# Editing a nanobody against trigger factor

The target was trigger factor from Rhodobacterales, possibly a single domain of it.

Target sequence: MRVLTDFEGAWQFEREITHADGTVARARGMAQFTPDNDGLAYRETGEIDVNGQVLTFERAYQWQADLSVHFDDGRYFHAVPPNGGQATHFCDPDTYVVTYDFVGWPTWIAKWAVSGPKKDYVMQTRYSPVSA

Starting nanobody, numbered sequentially along the chain: EVQLVESGGGLVQPGGSLRLSCAASGFTFSNYDMSWVRQAPGKGLEWVSYIDFAGSLKNYADSVKGRFTISRDNSKNTLYLQMNSLRAEDTASYYCARNNGGPFEYDVWGQGTLVTVSS

Predicted complex (target, then binder):
């Protein structure tokens, strides 16, 4: 059973994004959960290879003590099941099905299946703690 | 009418900074991903940066990483590009674009704002 403080700190990650047309992009980078009021600010940076072109990216979310996750503009996204499993969220016009796997903790997996009028992809991220 | 209007371009010395703005109207701005795309004189379009509808995901071309920051204020219907450590090769017309489907697919464009980096 996970609690918010289990996530605090630095993580390295590997990510694979599969689009509806079968195109696959791979990414890697670093993520950090840092204290922010009564929650954790999630920040990640990384590089993604798109058709042989390397792009950089960053992502930001806010995680709260009840394991709720919010977008950077404050809109509610989903709640992380403490024992892992699936959370479904409708963020008009798109549907996010987010799955957490904590079986191999402190290595963990987050999977996003995103579908909507303009989005159709699956993103899987494997997180590992940074040892130093 | 769906509109994107860029501003903030101008002449700046190498190493300088500029902040571009893009005012959006005629659509629900907070539901759309947005991009900055630039065109150097006599050249093709070059994607610069992307930001998702909520500001949670941001992507940058390798040529601008660490120097440019994309942001948005959904309460003001405004997209921004903070450009630091400008170089001569950053000289271009900069366009605000509304994404349609993916980070390189656009359905609405602004008129552009010219940035000239010269000593």
């Amino acid at each position: 059973m996970r609690v918010l403080t289990d996530f605090e700190g630095a993580w390295q990650f590997e990510r694979e994004i599969t689009h509806a047309d079968g195109t696959v992009a791979r990414a890697r980078g670093m993520a950090q959960f840092t204290p922010d009021n009564d929650g954790l600010a999630y920040r990640e940076t990384g590089e993604i290879d798109v058709n042989g072109q390397v792009l950089t990216f960053e992502r930001a979310y806010q995680w709260q003590a009840d394991l709720s996750v919010h977008f950077d503009d404050g809109r509610y996204f989903h709640a992380v099941p403490p024992n892992g499993g699936q959370a479904t969220h409708f963020c008009d016009p798109d549907t996010y099905v987010v799955t957490y796997d904590f079986v191999g903790w402190p290595t963990w997996i987050a999977k996003w299946a995103v579908s909507g009028p303009k989005k159709d992809y699956v993103m899987q991220t494997r997180y590992s703690p940074v040892s130093a | 009418e769906v509109q994107l209007v860029e501003s903030g371009g101008g002449l700046v010395q190498p190493g300088g900074s500029l902040r571009l703005s893009c005012a959006a109207s005629g659509f629900t701005f907070s539901n759309y991903d947005m991009s900055w795309v630039r065109q150097a004189p006599g050249k093709g379009l070059e994607w610069v940066s992307y930001i998702d509808f909520a500001g949670s995901l941001k992507n940058y071309a390798d040529s601008v990483k660490g120097r440019f920051t994309i942001s948005r204020d959904n309460s003001k219907n405004t997209l921004y590009l903070q450009m630091n450590s400008l170089r001569a090769e950053d000289t271009a017309s900069y366009y605000c674009a509304r994404n349609n489907g993916g980070p390189f697919e656009y359905d609405v464009w602004g008129q552009g704002t010219l940035v000239t980096v010269s000593s």

All structures and binding effects described here were computed rather than measured.

## Design 1

The p.Ser30Tyr/p.Tyr32Trp variant's predicted affinity rose above that of the starting nanobody, its parent. In CDR1, Tyr30 kept serine's backbone hydrogen bond to target Arg75 and added packing against it. Trp32 lay against target Lys118, where tyrosine had made no steady contact. Aromatic rings suit such long, positively charged side chains. Binder Asn31 also gained a backbone bond to target Lys118, although framework Tyr60 stopped packing against target Glu58. Both edits were kept.

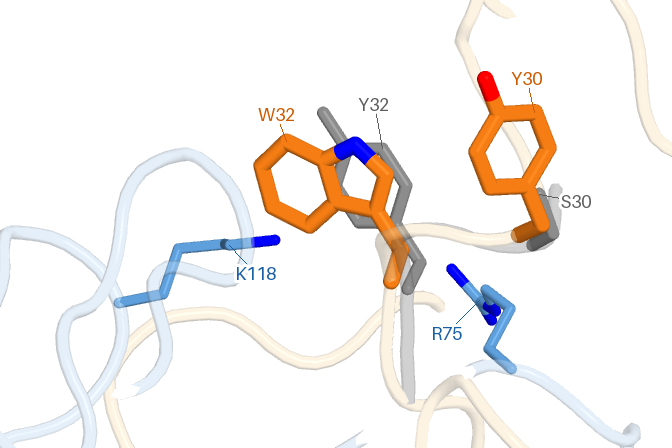
Edits p.Ser30Tyr/p.Tyr32Trp with target Arg75 and Lys118, showing old side chains in gray, new ones in orange and target residues in blue. Each close-up shows one of several predicted models, with close polar atoms joined by dashes; the text goes by what most predictions agree on, which may be fewer bonds.

## Design 2

The p.Leu57Gly mutant was expected to bind more avidly than the parent. In CDR2, leucine had rested against target Arg59, whereas glycine only grazed it and target Glu58. Binder Tyr60 regained its packing on that glutamate. Leucine may have been a poor match for this charged surface. The edit was carried forward.

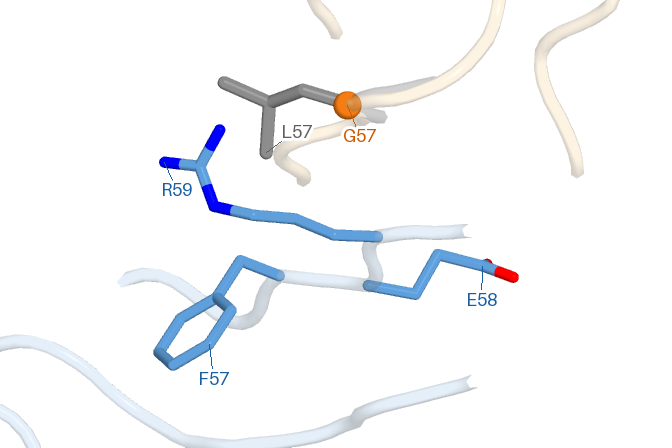
Edit p.Leu57Gly with target Phe57, Glu58 and Arg59.

## Design 3

For p.Tyr30Ser/p.Asn31Lys/p.Gly102Lys/p.Tyr106His, the prediction was an improvement on the parent. Lys31 traded asparagine's hydrogen bond to target Arg75 for a salt bridge with target Asp92, keeping the backbone bond to target Lys118. Ser30 gave up tyrosine's packing but retained its backbone bond to target Arg75, and binder Phe53 gained one too. The CDR3 edits, at 102 and 106, made little or no contact. The new charge pair plausibly helped, though it was not tested alone. This design became the parent.

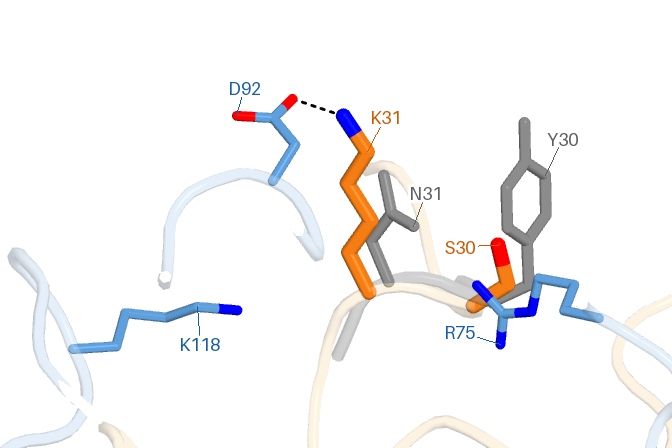
Edits p.Asn31Lys/p.Tyr30Ser with target Arg75, Asp92 and Lys118.

## Design 4

Under p.Asp33Thr/p.Ser56Gly/p.Gly101Asn/p.Phe104Ile, predicted binding was far worse, and no reliable complex emerged. In the parent, binder Asp33 formed a salt bridge with target Lys119, and binder Phe104 packed against target Leu55. Ser56, in CDR2, paired its backbone with target Ala60, hydrogen-bonded to the backbones of target Ala60 and Asp72, and lay against target Tyr61. Losing the charge or the hydroxyl could each have been costly. The parent stayed.

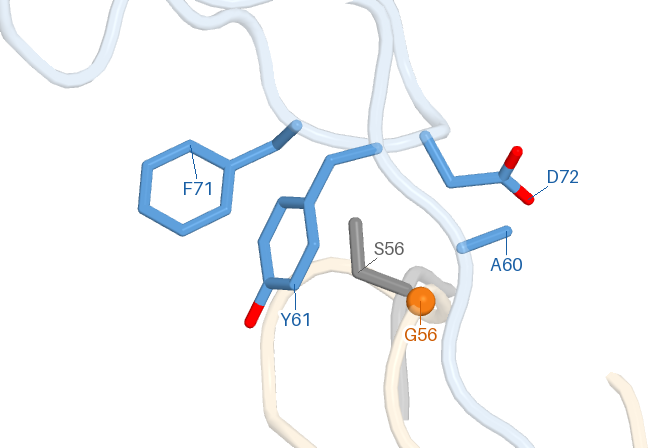
Edit p.Ser56Gly with target Ala60, Tyr61, Phe71 and Asp72.

## Design 5

The p.Ser56Asn/p.Phe104Val variant's computed affinity sank far below the parent's, with no dependable binding mode. Asparagine can hydrogen-bond, but perhaps not within the space serine occupied beside target Ala60. Valine also offered target Leu55 less surface than phenylalanine. Neither edit was kept.

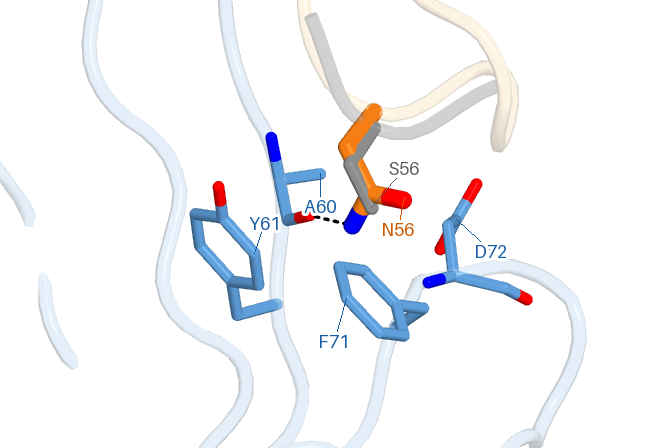
Edit p.Ser56Asn with target Ala60, Tyr61, Phe71 and Asp72.

## Design 6

The p.Asp52Ser/p.Phe53Ile/p.Ser56Pro/p.Gly101Asp mutant was expected to bind far less avidly, and could not be placed with confidence. Isoleucine removed the CDR2 ring that had packed against target Phe71, Arg75 and Cys91. Proline lacks both serine's hydroxyl and its backbone NH. Binder Asp52 and Gly101 had made little or no contact, so the other edits were the likelier causes. All were discarded.

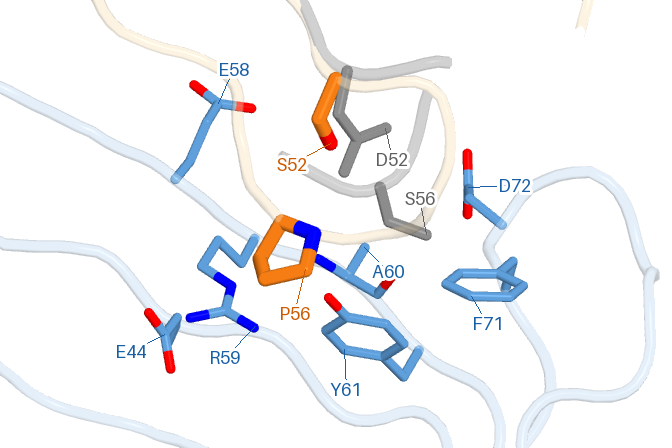
Edits p.Ser56Pro/p.Asp52Ser, laid onto the parent's pose, with target residues including Ala60, Tyr61 and Asp72.

## Design 7

For p.Ser30Asp/p.Phe53Tyr, the prediction was a regression from the parent. Asp30 added packing and a salt bridge to target Arg75, while Tyr53 preserved phenylalanine's contacts. These contacts did not explain the decline, although partly burying polar groups can cost more than it returns. The parent was retained.

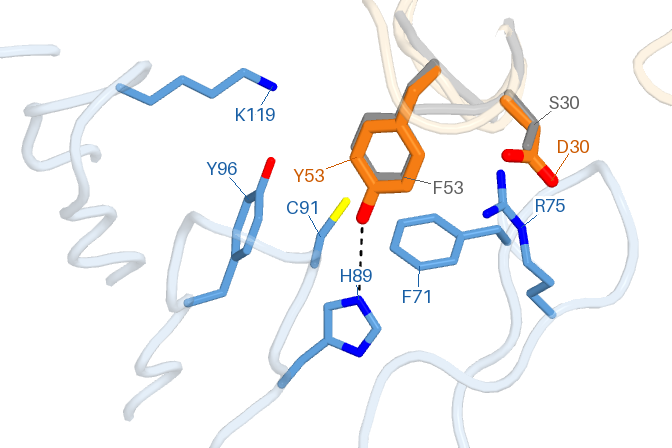
Edits p.Phe53Tyr/p.Ser30Asp with target residues including Phe71, Arg75 and Cys91.

## Design 8

Under p.Ser30Leu/p.Asp33Tyr/p.Phe53Val/p.Lys58Tyr, modelled binding was much worse, with no trustworthy pose. Tyr33 could not supply a negative charge for target Lys119, and Val53 offered far less surface to the patch around target Phe71. Binder Lys58 had also packed against target Glu58, a natural charge partner. The effects could not be separated, and the design was dropped.

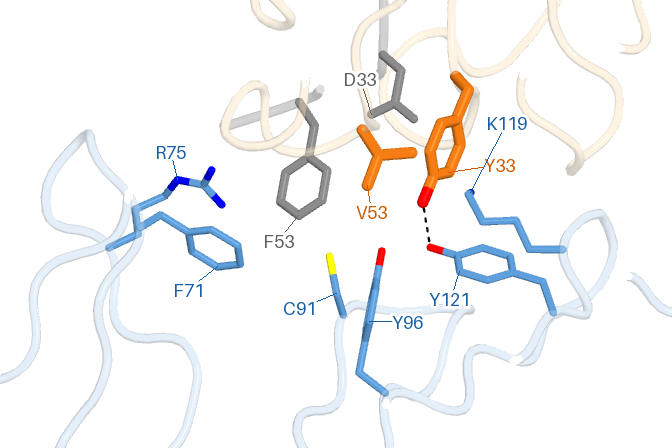
Edits p.Phe53Val/p.Asp33Tyr with target residues including Phe71, Cys91 and Lys119.

## Design 9

The p.Trp32Phe/p.Gly55Tyr variant's predicted affinity fell well below the parent's. The smaller Phe32 lost steady contact with target Lys118, and binder Lys31 lost its backbone bond there. In CDR2, Tyr55 pressed against target Asp73, where glycine had only brushed target Asp72. Framework Asn74 lost its hydrogen bond to target Asp73, and binder Tyr60 its packing on target Glu58. The added bulk may have disturbed the fit. Both edits were rejected.

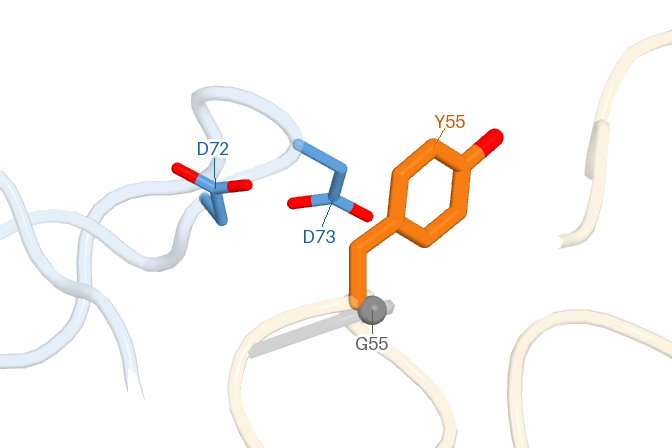
Edit p.Gly55Tyr with target Asp72 and Asp73.

## Design 10

The p.Lys31Arg/p.Ala54Ile mutant was expected to bind much less avidly, and gave no convincing complex. Arginine preserved the charge that had paired with target Asp92. Binder Ala54, however, had packed against target Phe71 while bonding backbone to backbone with target Asp73, an approach perhaps too close for branched isoleucine. The parent stood.

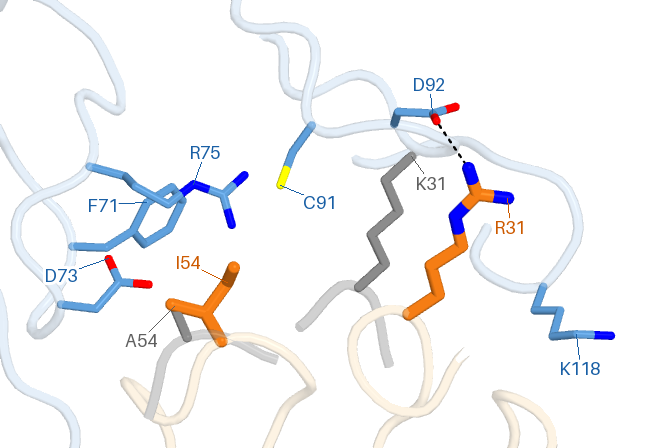
Edits p.Ala54Ile/p.Lys31Arg with target residues including Phe71, Asp73 and Asp92.

## Design 11

For p.Gly57Asp/p.Pro103Leu, the prediction was a gain over the parent. Asp57 restored packing against target Arg59, this time with a complementary charge, although no salt bridge appeared. In CDR3, proline's packing against target His19 gave way to leucine's light touch on target Leu55. Either edit could have contributed, and both were carried forward.

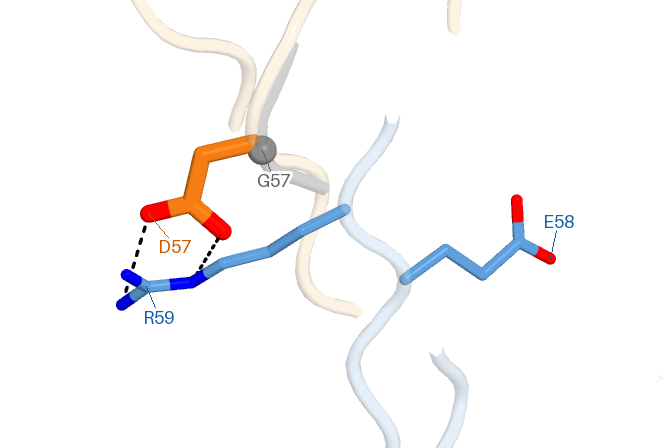
Edit p.Gly57Asp with target Glu58 and Arg59.

## Design 12

Under p.Ser30Thr/p.Ala54Leu/p.Gly55Tyr/p.Gly101Arg, computed binding was far worse. Leu54 and Tyr55 added packing against target Arg75, Asp72 and Asp73, but binder Phe53 lost its packing on target Phe71 and its backbone bond to target Arg75. Thr30 and binder Asn74 lost their hydrogen bonds too. Arg101 hardly reached the target, and binder Asp62 came near the like-charged target Glu47. Extra bulk in CDR2 seemed to displace better contacts. The parent stayed.

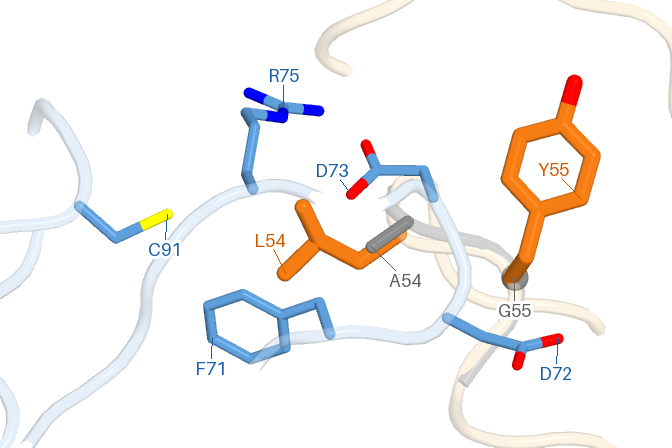
Edits p.Ala54Leu/p.Gly55Tyr with target residues including Phe71, Asp72, Asp73 and Arg75.

## Design 13

The p.Phe53Tyr/p.Ala54Gly/p.Ser56Gly/p.Leu103Ile variant's predicted affinity dropped far below the parent's. Tyr53 shifted its packing from target Arg75 to Tyr96 and hydrogen-bonded to target His89, while Ile103 remained peripheral. The new glycines kept their backbone pairing, but Gly54 lost its packing on target Phe71, and Gly56 lost serine's other hydrogen bonds and its contact with target Tyr61. Gains elsewhere, including a salt bridge from binder Lys102 to target Asp21, apparently could not compensate. Nothing was kept.

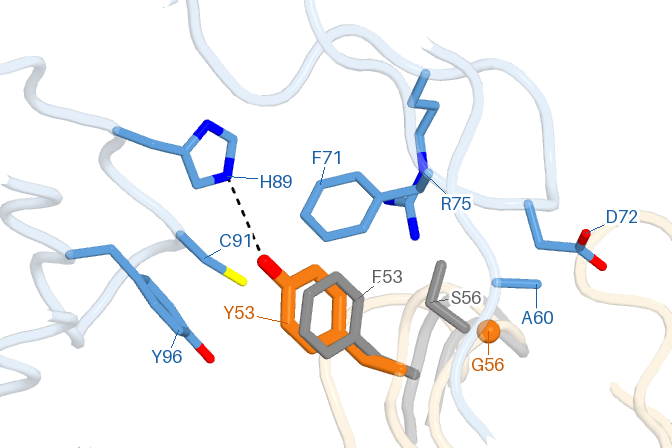
Edits p.Phe53Tyr/p.Ser56Gly with target residues including Ala60, Asp72, His89 and Tyr96.

## Design 14

The p.Asp33Tyr/p.Ala54Pro mutant was expected to bind far more weakly, and its placement was unreliable. Tyrosine again removed the charge facing target Lys119, while proline's rigid ring may have disrupted backbone pairing with target Asp73. The design was set aside.

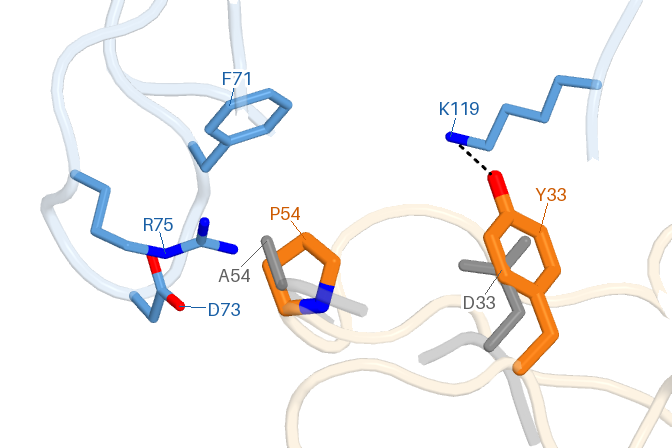
Edits p.Ala54Pro/p.Asp33Tyr with target Phe71, Asp73, Arg75 and Lys119.

## Design 15

For p.Ser56Ile/p.Asp57Glu, the prediction was a large regression. The nanobody adopted a different pose, in which Ile56 made no steady contact and Glu57 left target Arg59 to graze target Arg75. Since glutamate kept the charge, losing serine's small polar side chain was the likelier cause. The parent was unchanged.

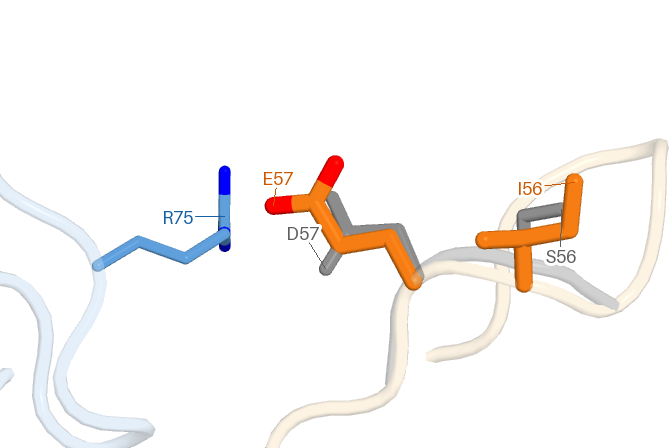
Edits p.Ser56Ile/p.Asp57Glu, with the parent laid onto the new pose, and target Arg75.

## Design 16

Under p.Asp57Thr/p.Phe104Arg, predicted binding was much worse. Thr57 still packed against target Arg59, but without a negative charge. Arg104, like phenylalanine in this parent, only skimmed target Gln53 and Leu55. The contacts changed too little to explain so large a loss. Both edits were dropped.

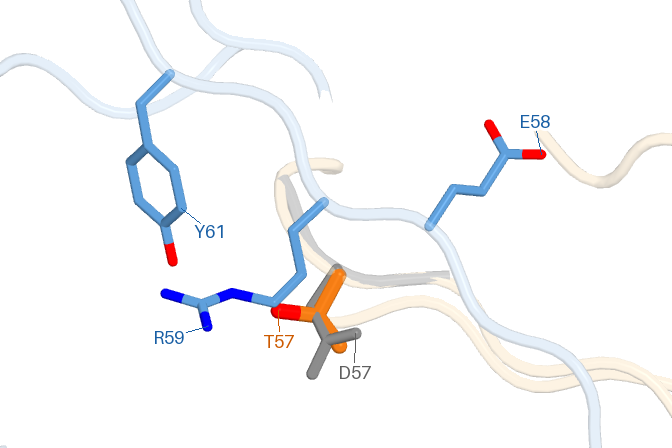
Edit p.Asp57Thr with target Glu58, Arg59 and Tyr61.

## What the predictions favored

Design 11 was the best overall, with a confidently modelled interface and predicted binding far better than the start. It carried p.Asn31Lys/p.Tyr32Trp/p.Leu57Asp/p.Gly102Lys/p.Pro103Leu/p.Tyr106His.

Final sequence: EVQLVESGGGLVQPGGSLRLSCAASGFTFSKWDMSWVRQAPGKGLEWVSYIDFAGSDKNYADSVKGRFTISRDNSKNTLYLQMNSLRAEDTASYYCARNNGKLFEHDVWGQGTLVTVSS

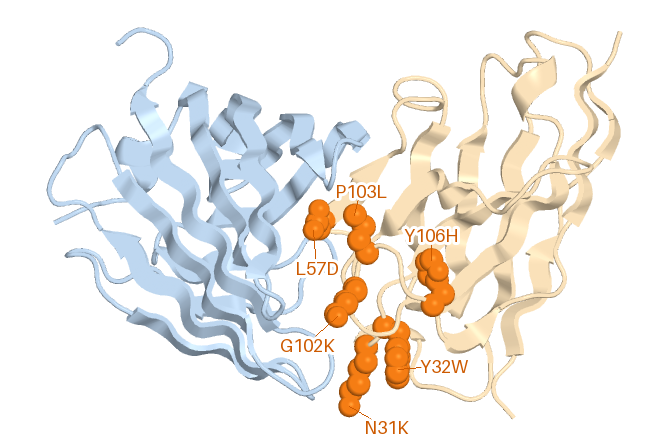
The final complex, with the target in pale blue, the binder in pale orange and side chains that differ from the start as orange spheres.

The predictions favored a compact CDR2 held against the target's backbone. Phe53 supplied a nonpolar ring for target Phe71, Arg75 and Cys91. Ala54 and Gly55 stayed small beside target Asp72 and Asp73, and Ser56 offered a small hydrogen-bonding side chain at target Ala60. Position 57 did best with aspartate against target Arg59. Binder Lys58 and Tyr60 extended the backbone pairing along the target's strand, supported by framework Trp47 on target Leu55 and framework Lys65 on target Glu47.

In CDR1, the predictions favored positive Lys31 for target Asp92, the broad ring of Trp32 for target Lys118, and negative Asp33 for target Lys119.

They disfavored bulk at binder positions 54 and 55, proline or extra glycine at 54 and 56, and replacement of Asp33, Phe53, Ser56, Gly101 or Phe104. Those edits always came in combinations, so their individual costs remained uncertain. New contacts did not ensure better predicted binding, especially when they came at the expense of the close CDR2 fit.